A nanobody against the tRNA-binding arm of valyl-tRNA synthetase

The surface covered by this nanobody was helical and highly charged, with arginines lying among glutamates, aspartates and a few nonpolar side chains. It belonged to a bacterial protein containing the tRNA-binding arm domain of valyl-tRNA synthetase.

Target sequence: MPTGSPKQKVEELLGRRDAIKGEIKRAQAEYEKFSAQNLSVEVREAKADIARLQQRLQQIETALAKLKKYW

Starting nanobody: EVQLLESGGGLVQPGGSLRLSCAASGRPISSLIMAWFRQAPGKERELVSEIRRSGRIYYADSVKGRFTISRDNSKNTLYLQMNSLKPEDTAVYYCNADGLGPSPDDEYWGQGTLVTVSS

All structures and outcomes here were computed rather than measured, with each design judged at its predicted interface. Residues are numbered sequentially along each chain, not by an antibody scheme, and both chains happen to have an R52 and an R56. Each candidate was made from the template, meaning the best design so far.

The first candidate carried R52H and R56H in CDR2. Binder R52 had formed salt bridges with target E45 and D49, while binder R56 had paired with E45 and rested against E42. Introducing the histidines greatly decreased predicted affinity. The model could no longer place the binder reliably. Histidine is shorter than arginine and mostly neutral, so it probably served this acidic patch poorly, though neither substitution could be blamed alone.

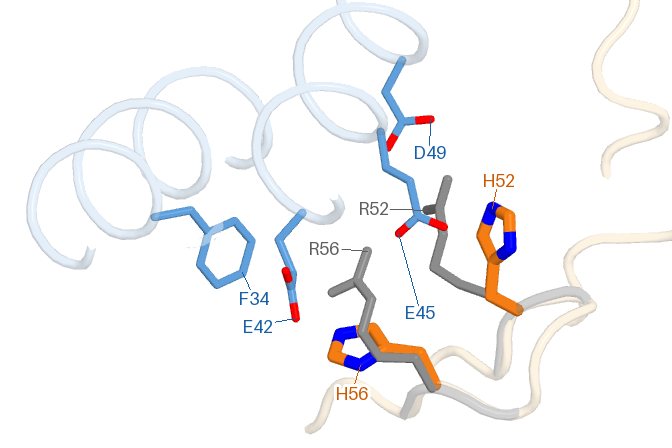
Binder R52H and R56H overlaid on the template's pose near target F34, E42, E45 and D49, with old side chains gray, new ones orange and target residues blue. Throughout, dashed lines are the polar contacts of just the one model drawn; the discussion ignores those that don't recur across predictions.

The next candidate combined R52K, at the arginine facing target E45 and D49, with D98N in CDR3, where the aspartate had formed salt bridges with target R52 and R56. These changes lowered modelled affinity. The lysine kept the bridge to D49 but merely touched E45, and it lay near the like charges of target R26 and R52. N98 made hydrogen bonds in place of salt bridges. Weaker charge pairing probably outweighed new contacts from binder S54 to target E45 and from binder R56 to target E30 and F34.

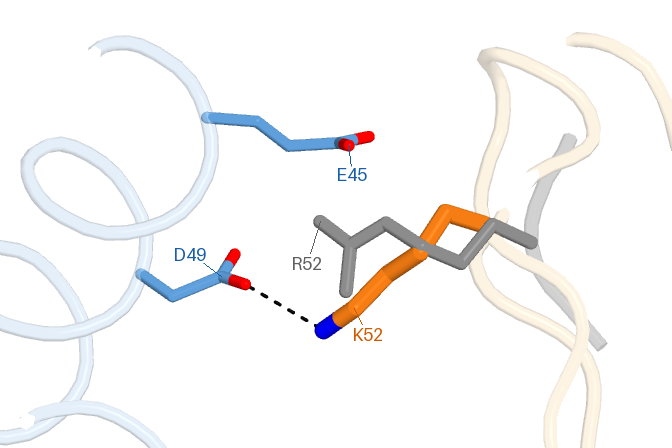
Binder R52K with target E45 and D49.

D98N was then tried alone, again replacing the partner of target R52 and R56. The complex was predicted to be looser than with the template. Asparagine hydrogen-bonded to those arginines, but binder P102 lost its backbone hydrogen bond to target Q59, and binder D105 its salt bridge to R16. Since asparagine is nearly the same shape as aspartate, the missing charge was the likely cause.

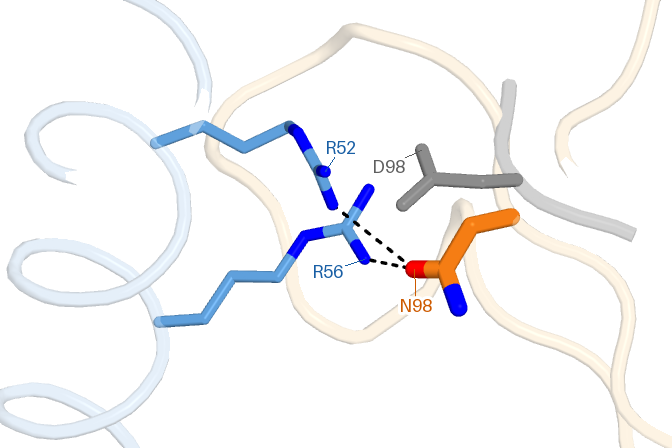
Binder D98N with target R52 and R56.

P102Y replaced a CDR3 proline that lay against target Q55 and made a backbone hydrogen bond to Q59. The substitution seemed inconsequential for predicted binding. Tyrosine preserved those contacts and also reached target R52, apparently for little net benefit.

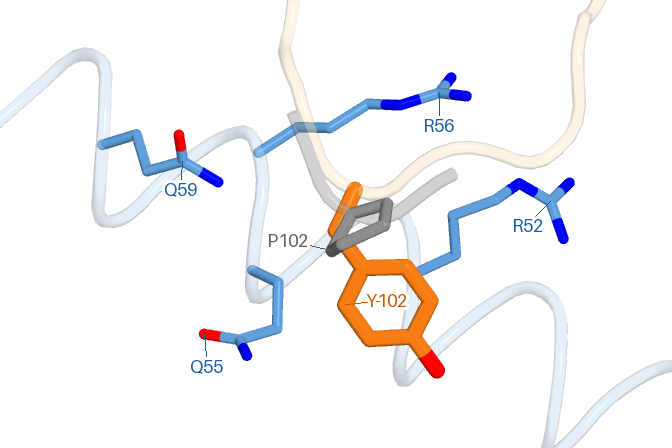
Binder P102Y with target R52, Q55, R56 and Q59.

D105E lengthened the CDR3 acid that paired with target R16. Introducing it left computed affinity about unchanged. The glutamate found no lasting partner, which suggested that this salt bridge had contributed little, as is common for ion pairs exposed to water.

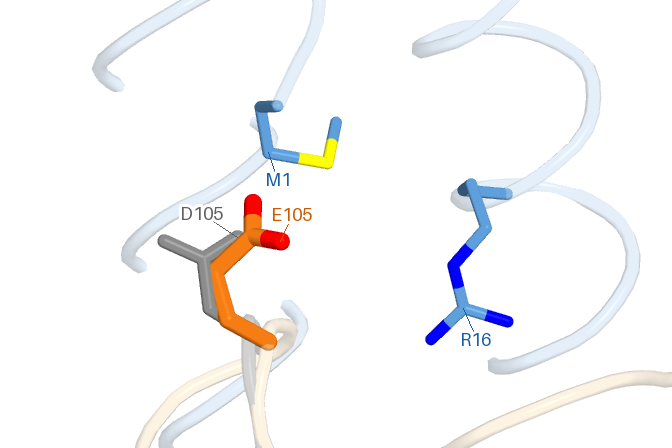
Binder D105E with target M1 and R16.

L100G and G101R came together in CDR3, where the leucine had leaned on target R52 and the glycine had made a backbone hydrogen bond to target R56. The pair increased predicted affinity, and this candidate became the template. G100 only grazed target R52, while R101 kept the backbone bond. In the binder's framework, F37 now met target A19, and E44 met D18 despite their like charges. The bonds from binder P102 to Q59 and from D105 to R16 were lost. Removing the leucine may have let the binder settle differently, but neither substitution was isolated.

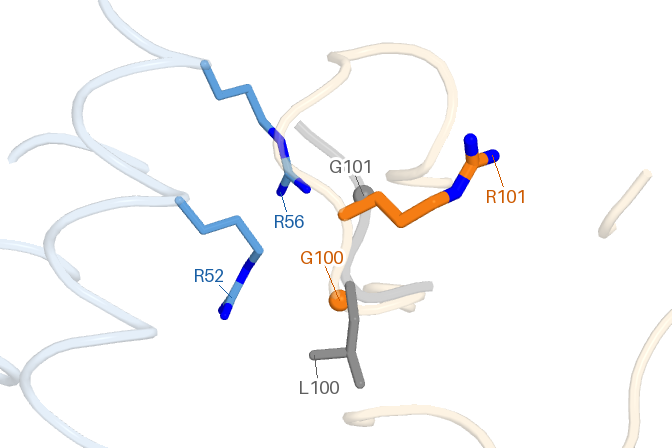
Binder L100G and G101R with target R52 and R56.

D98Y put an aromatic ring in place of the aspartate that engaged target R52 and R56. The complex was expected to be far looser than with the new template. No trustworthy binding arrangement emerged, plausibly because tyrosine both removed the charge and added bulk.

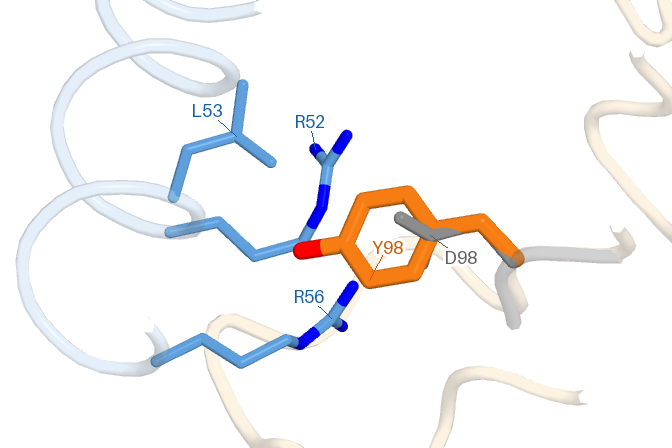
Binder D98Y overlaid on the template's pose near target R52, L53 and R56.

Another candidate joined D98E, at the same aspartate, with R101T, at the residue whose backbone bonded to target R56. Together they appeared strongly unfavorable to predicted binding. T101 kept the backbone bond, and E98 still bridged target R52 and R56, but it also approached the acidic target E23. Binder E107 lost its salt bridge and packing with target R56. The longer acid may have upset this cluster of charges, although R101T could have shared the blame.

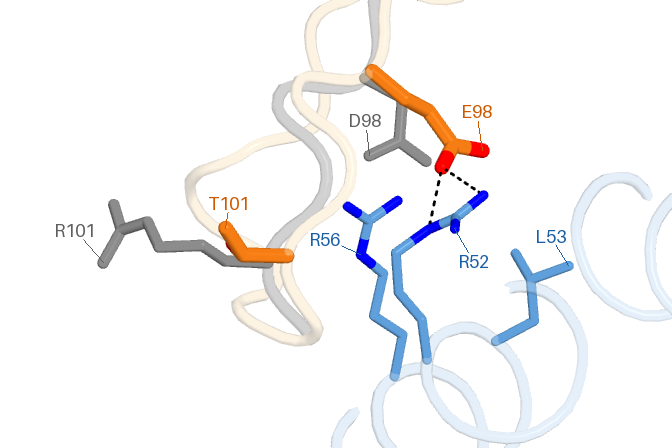
Binder D98E and R101T with target R52, L53 and R56.

I33T in CDR1 and G100R in CDR3 changed residues that had only brushed target R52. Introducing them decreased modelled affinity. T33 made no persistent contact. R100 gained salt bridges to target E45 and D49 but pressed against the positive target R52. Binder P102 lost its contacts with target R52 and R56, and E107 its packing against target R56. Repulsion and a disturbed loop may have cost more than the bridges gave, with the role of I33T unresolved.

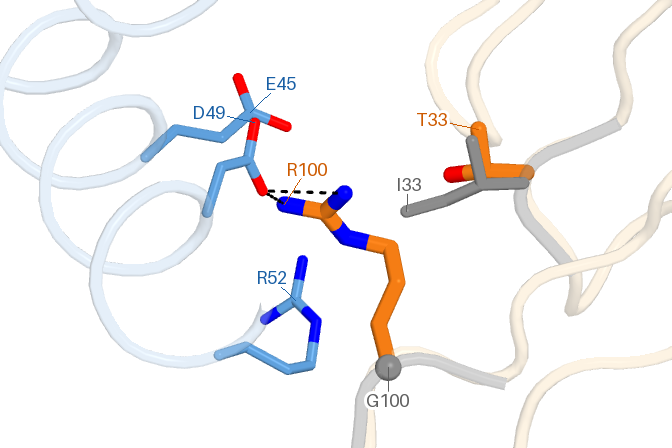
Binder I33T and G100R with target E45, D49 and R52.

D98Q exchanged the aspartate facing target R52 and R56 for a longer, neutral amide. This change sharply reduced predicted affinity, and the binder's placement became uncertain. Taken with the other substitutions here, it suggested that both negative charge and short reach mattered.

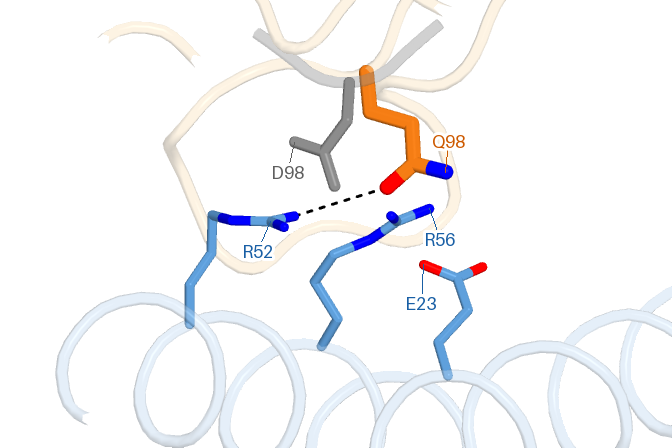
Binder D98Q with target E23, R52 and R56.

R56A shortened the CDR2 arginine that, in this template, formed salt bridges with target E30 and E45 and lay against F34. The modelled complex was likely looser. Alanine had no stable contact, binder R52 lost hold of target E45, and binder W109 left target R16. The arginine therefore seemed to support other contacts as well as making its own.

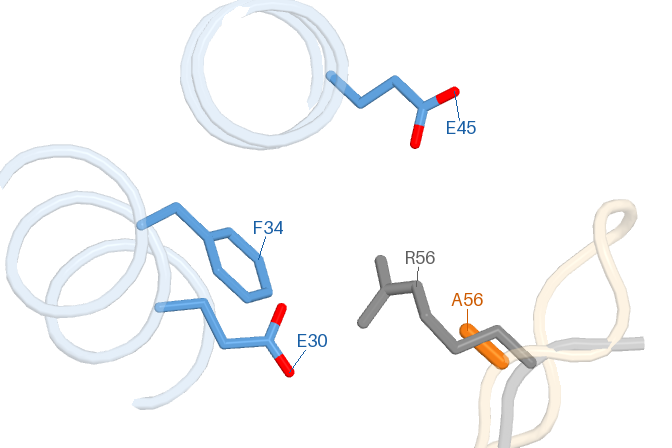
Binder R56A with target E30, F34 and E45.

G100W placed the largest side chain where glycine had scarcely reached target R52. It seemed unfavorable to predicted binding. Tryptophan did lie against that arginine, but binder P104 and E107 no longer packed against target R56. As a lone substitution, it gave direct support to the idea that bulk at position 100 unsettled the rest of CDR3.

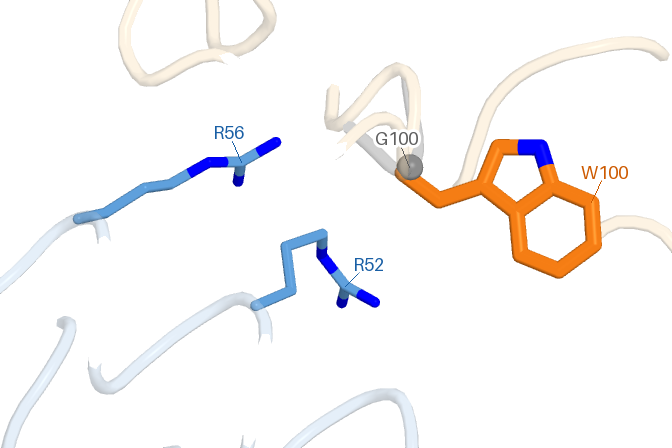
Binder G100W with target R52 and R56.

P104I replaced a CDR3 proline that touched target R56 and Q59 and made a backbone hydrogen bond to R16. Introducing it increased computed affinity, and it joined L100G and G101R in the template. I104 kept the bond to R16, added a backbone bond to Q59 and nestled against Q59 and I60. The backbone bond of binder P102 moved from target R56 to Q59. Isoleucine offers a branched nonpolar side chain and the backbone NH that proline lacks, and either could have helped.

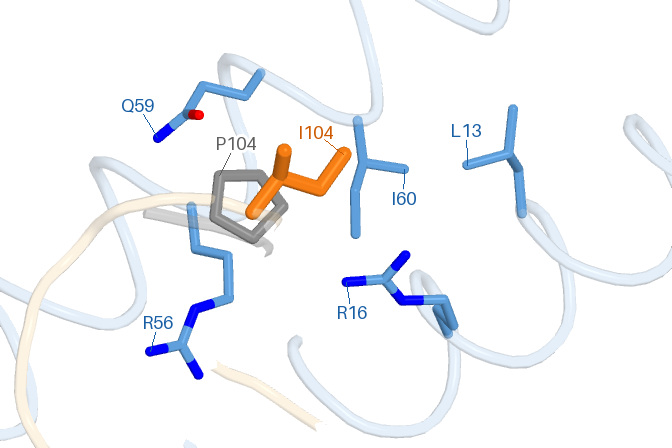
Binder P104I with target L13, R16, R56, Q59 and I60.

P102Y was tried again in this template, where the proline touched target R52 and Q55 and made a backbone bond to Q59. The complex was predicted to be looser. Tyrosine kept those contacts and added target A51, and binder I104 and D106 gained contacts with target R56. However, binder E107 lost its salt bridge and packing with that arginine. The starting design had no such bridge to lose, which may explain why the same substitution had been neutral there.

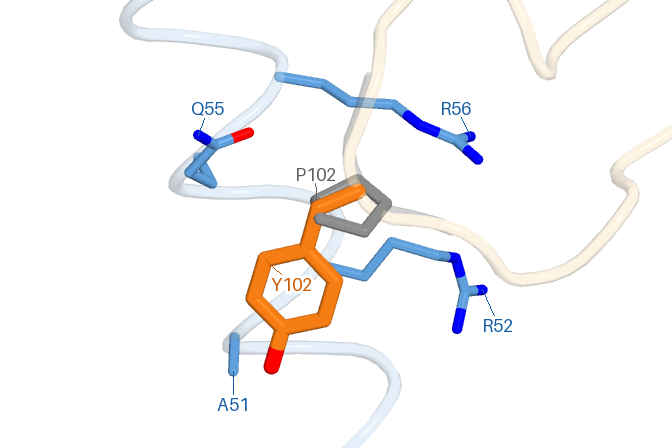
Binder P102Y with target A51, R52, Q55 and R56.

G100K was combined with I104P, changing the glycine near target R52 and the isoleucine that contacted R16, Q59 and I60. The pair appeared unfavorable to modelled binding. Lysine hardly reached target R52 and R56, while the restored proline gave up I60 and the backbone bond to Q59. Binder P102 also lost its bond to Q59. Undoing P104I could have explained the decline by itself, so the lysine's effect remained unclear.

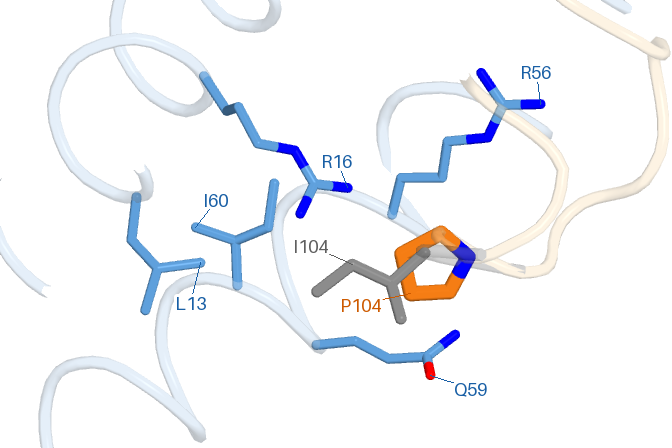
Binder I104P with target L13, R16, R56, Q59 and I60.

Y58P replaced a CDR2 tyrosine that rested on target R26. Introducing it decreased predicted affinity. Proline did not maintain contact with the target, and binder F37 and E44 came away from target A19 and D18. Loss of the ring against the arginine, or proline's constraint on the backbone, may have shifted the binder.

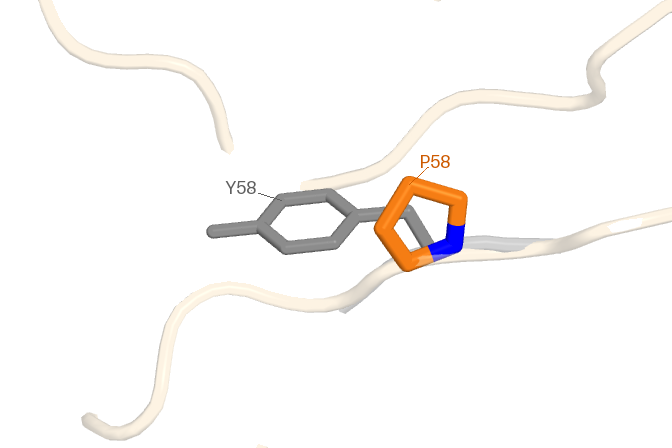
Binder Y58P, with the template overlaid on the candidate's pose.

The best design overall carried L100G, G101R and P104I. It was predicted to bind better than the starting nanobody, and its interface was modelled with confidence.

Final nanobody: EVQLLESGGGLVQPGGSLRLSCAASGRPISSLIMAWFRQAPGKERELVSEIRRSGRIYYADSVKGRFTISRDNSKNTLYLQMNSLKPEDTAVYYCNADGGRPSIDDEYWGQGTLVTVSS

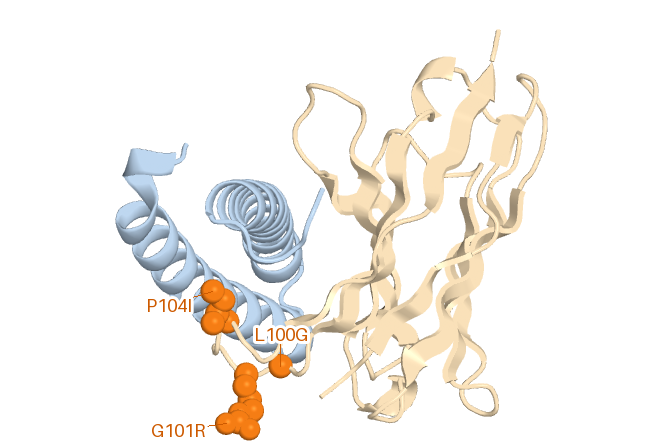
The whole final complex, with the target pale blue, the binder pale orange and the L100G, G101R and P104I substitutions as orange spheres.

Against this target, the predictions favored a binder that matched each charged patch with the opposite charge at a suitable reach. Target R52 and R56 called for a short acid at binder position 98, where every candidate without aspartate fared worse, with apparent support from binder E107. The acidic target E30, E45 and D49 were best served by arginines at binder positions 52 and 56, although only position 56 was tested alone. Around these charges, the models preferred tyrosine at 58 against target R26, isoleucine at 104 against target Q59 and I60, and glycine at 100 alongside arginine at 101.

The predictions argued against neutral or longer residues at 98, shortened CDR2 arginines, bulk at 100, proline at 58 or 104, and tyrosine at 102 in the remodelled loop. Added contacts were no guarantee of better predicted binding, particularly when they came at the expense of the existing hold of CDR3 on target R56.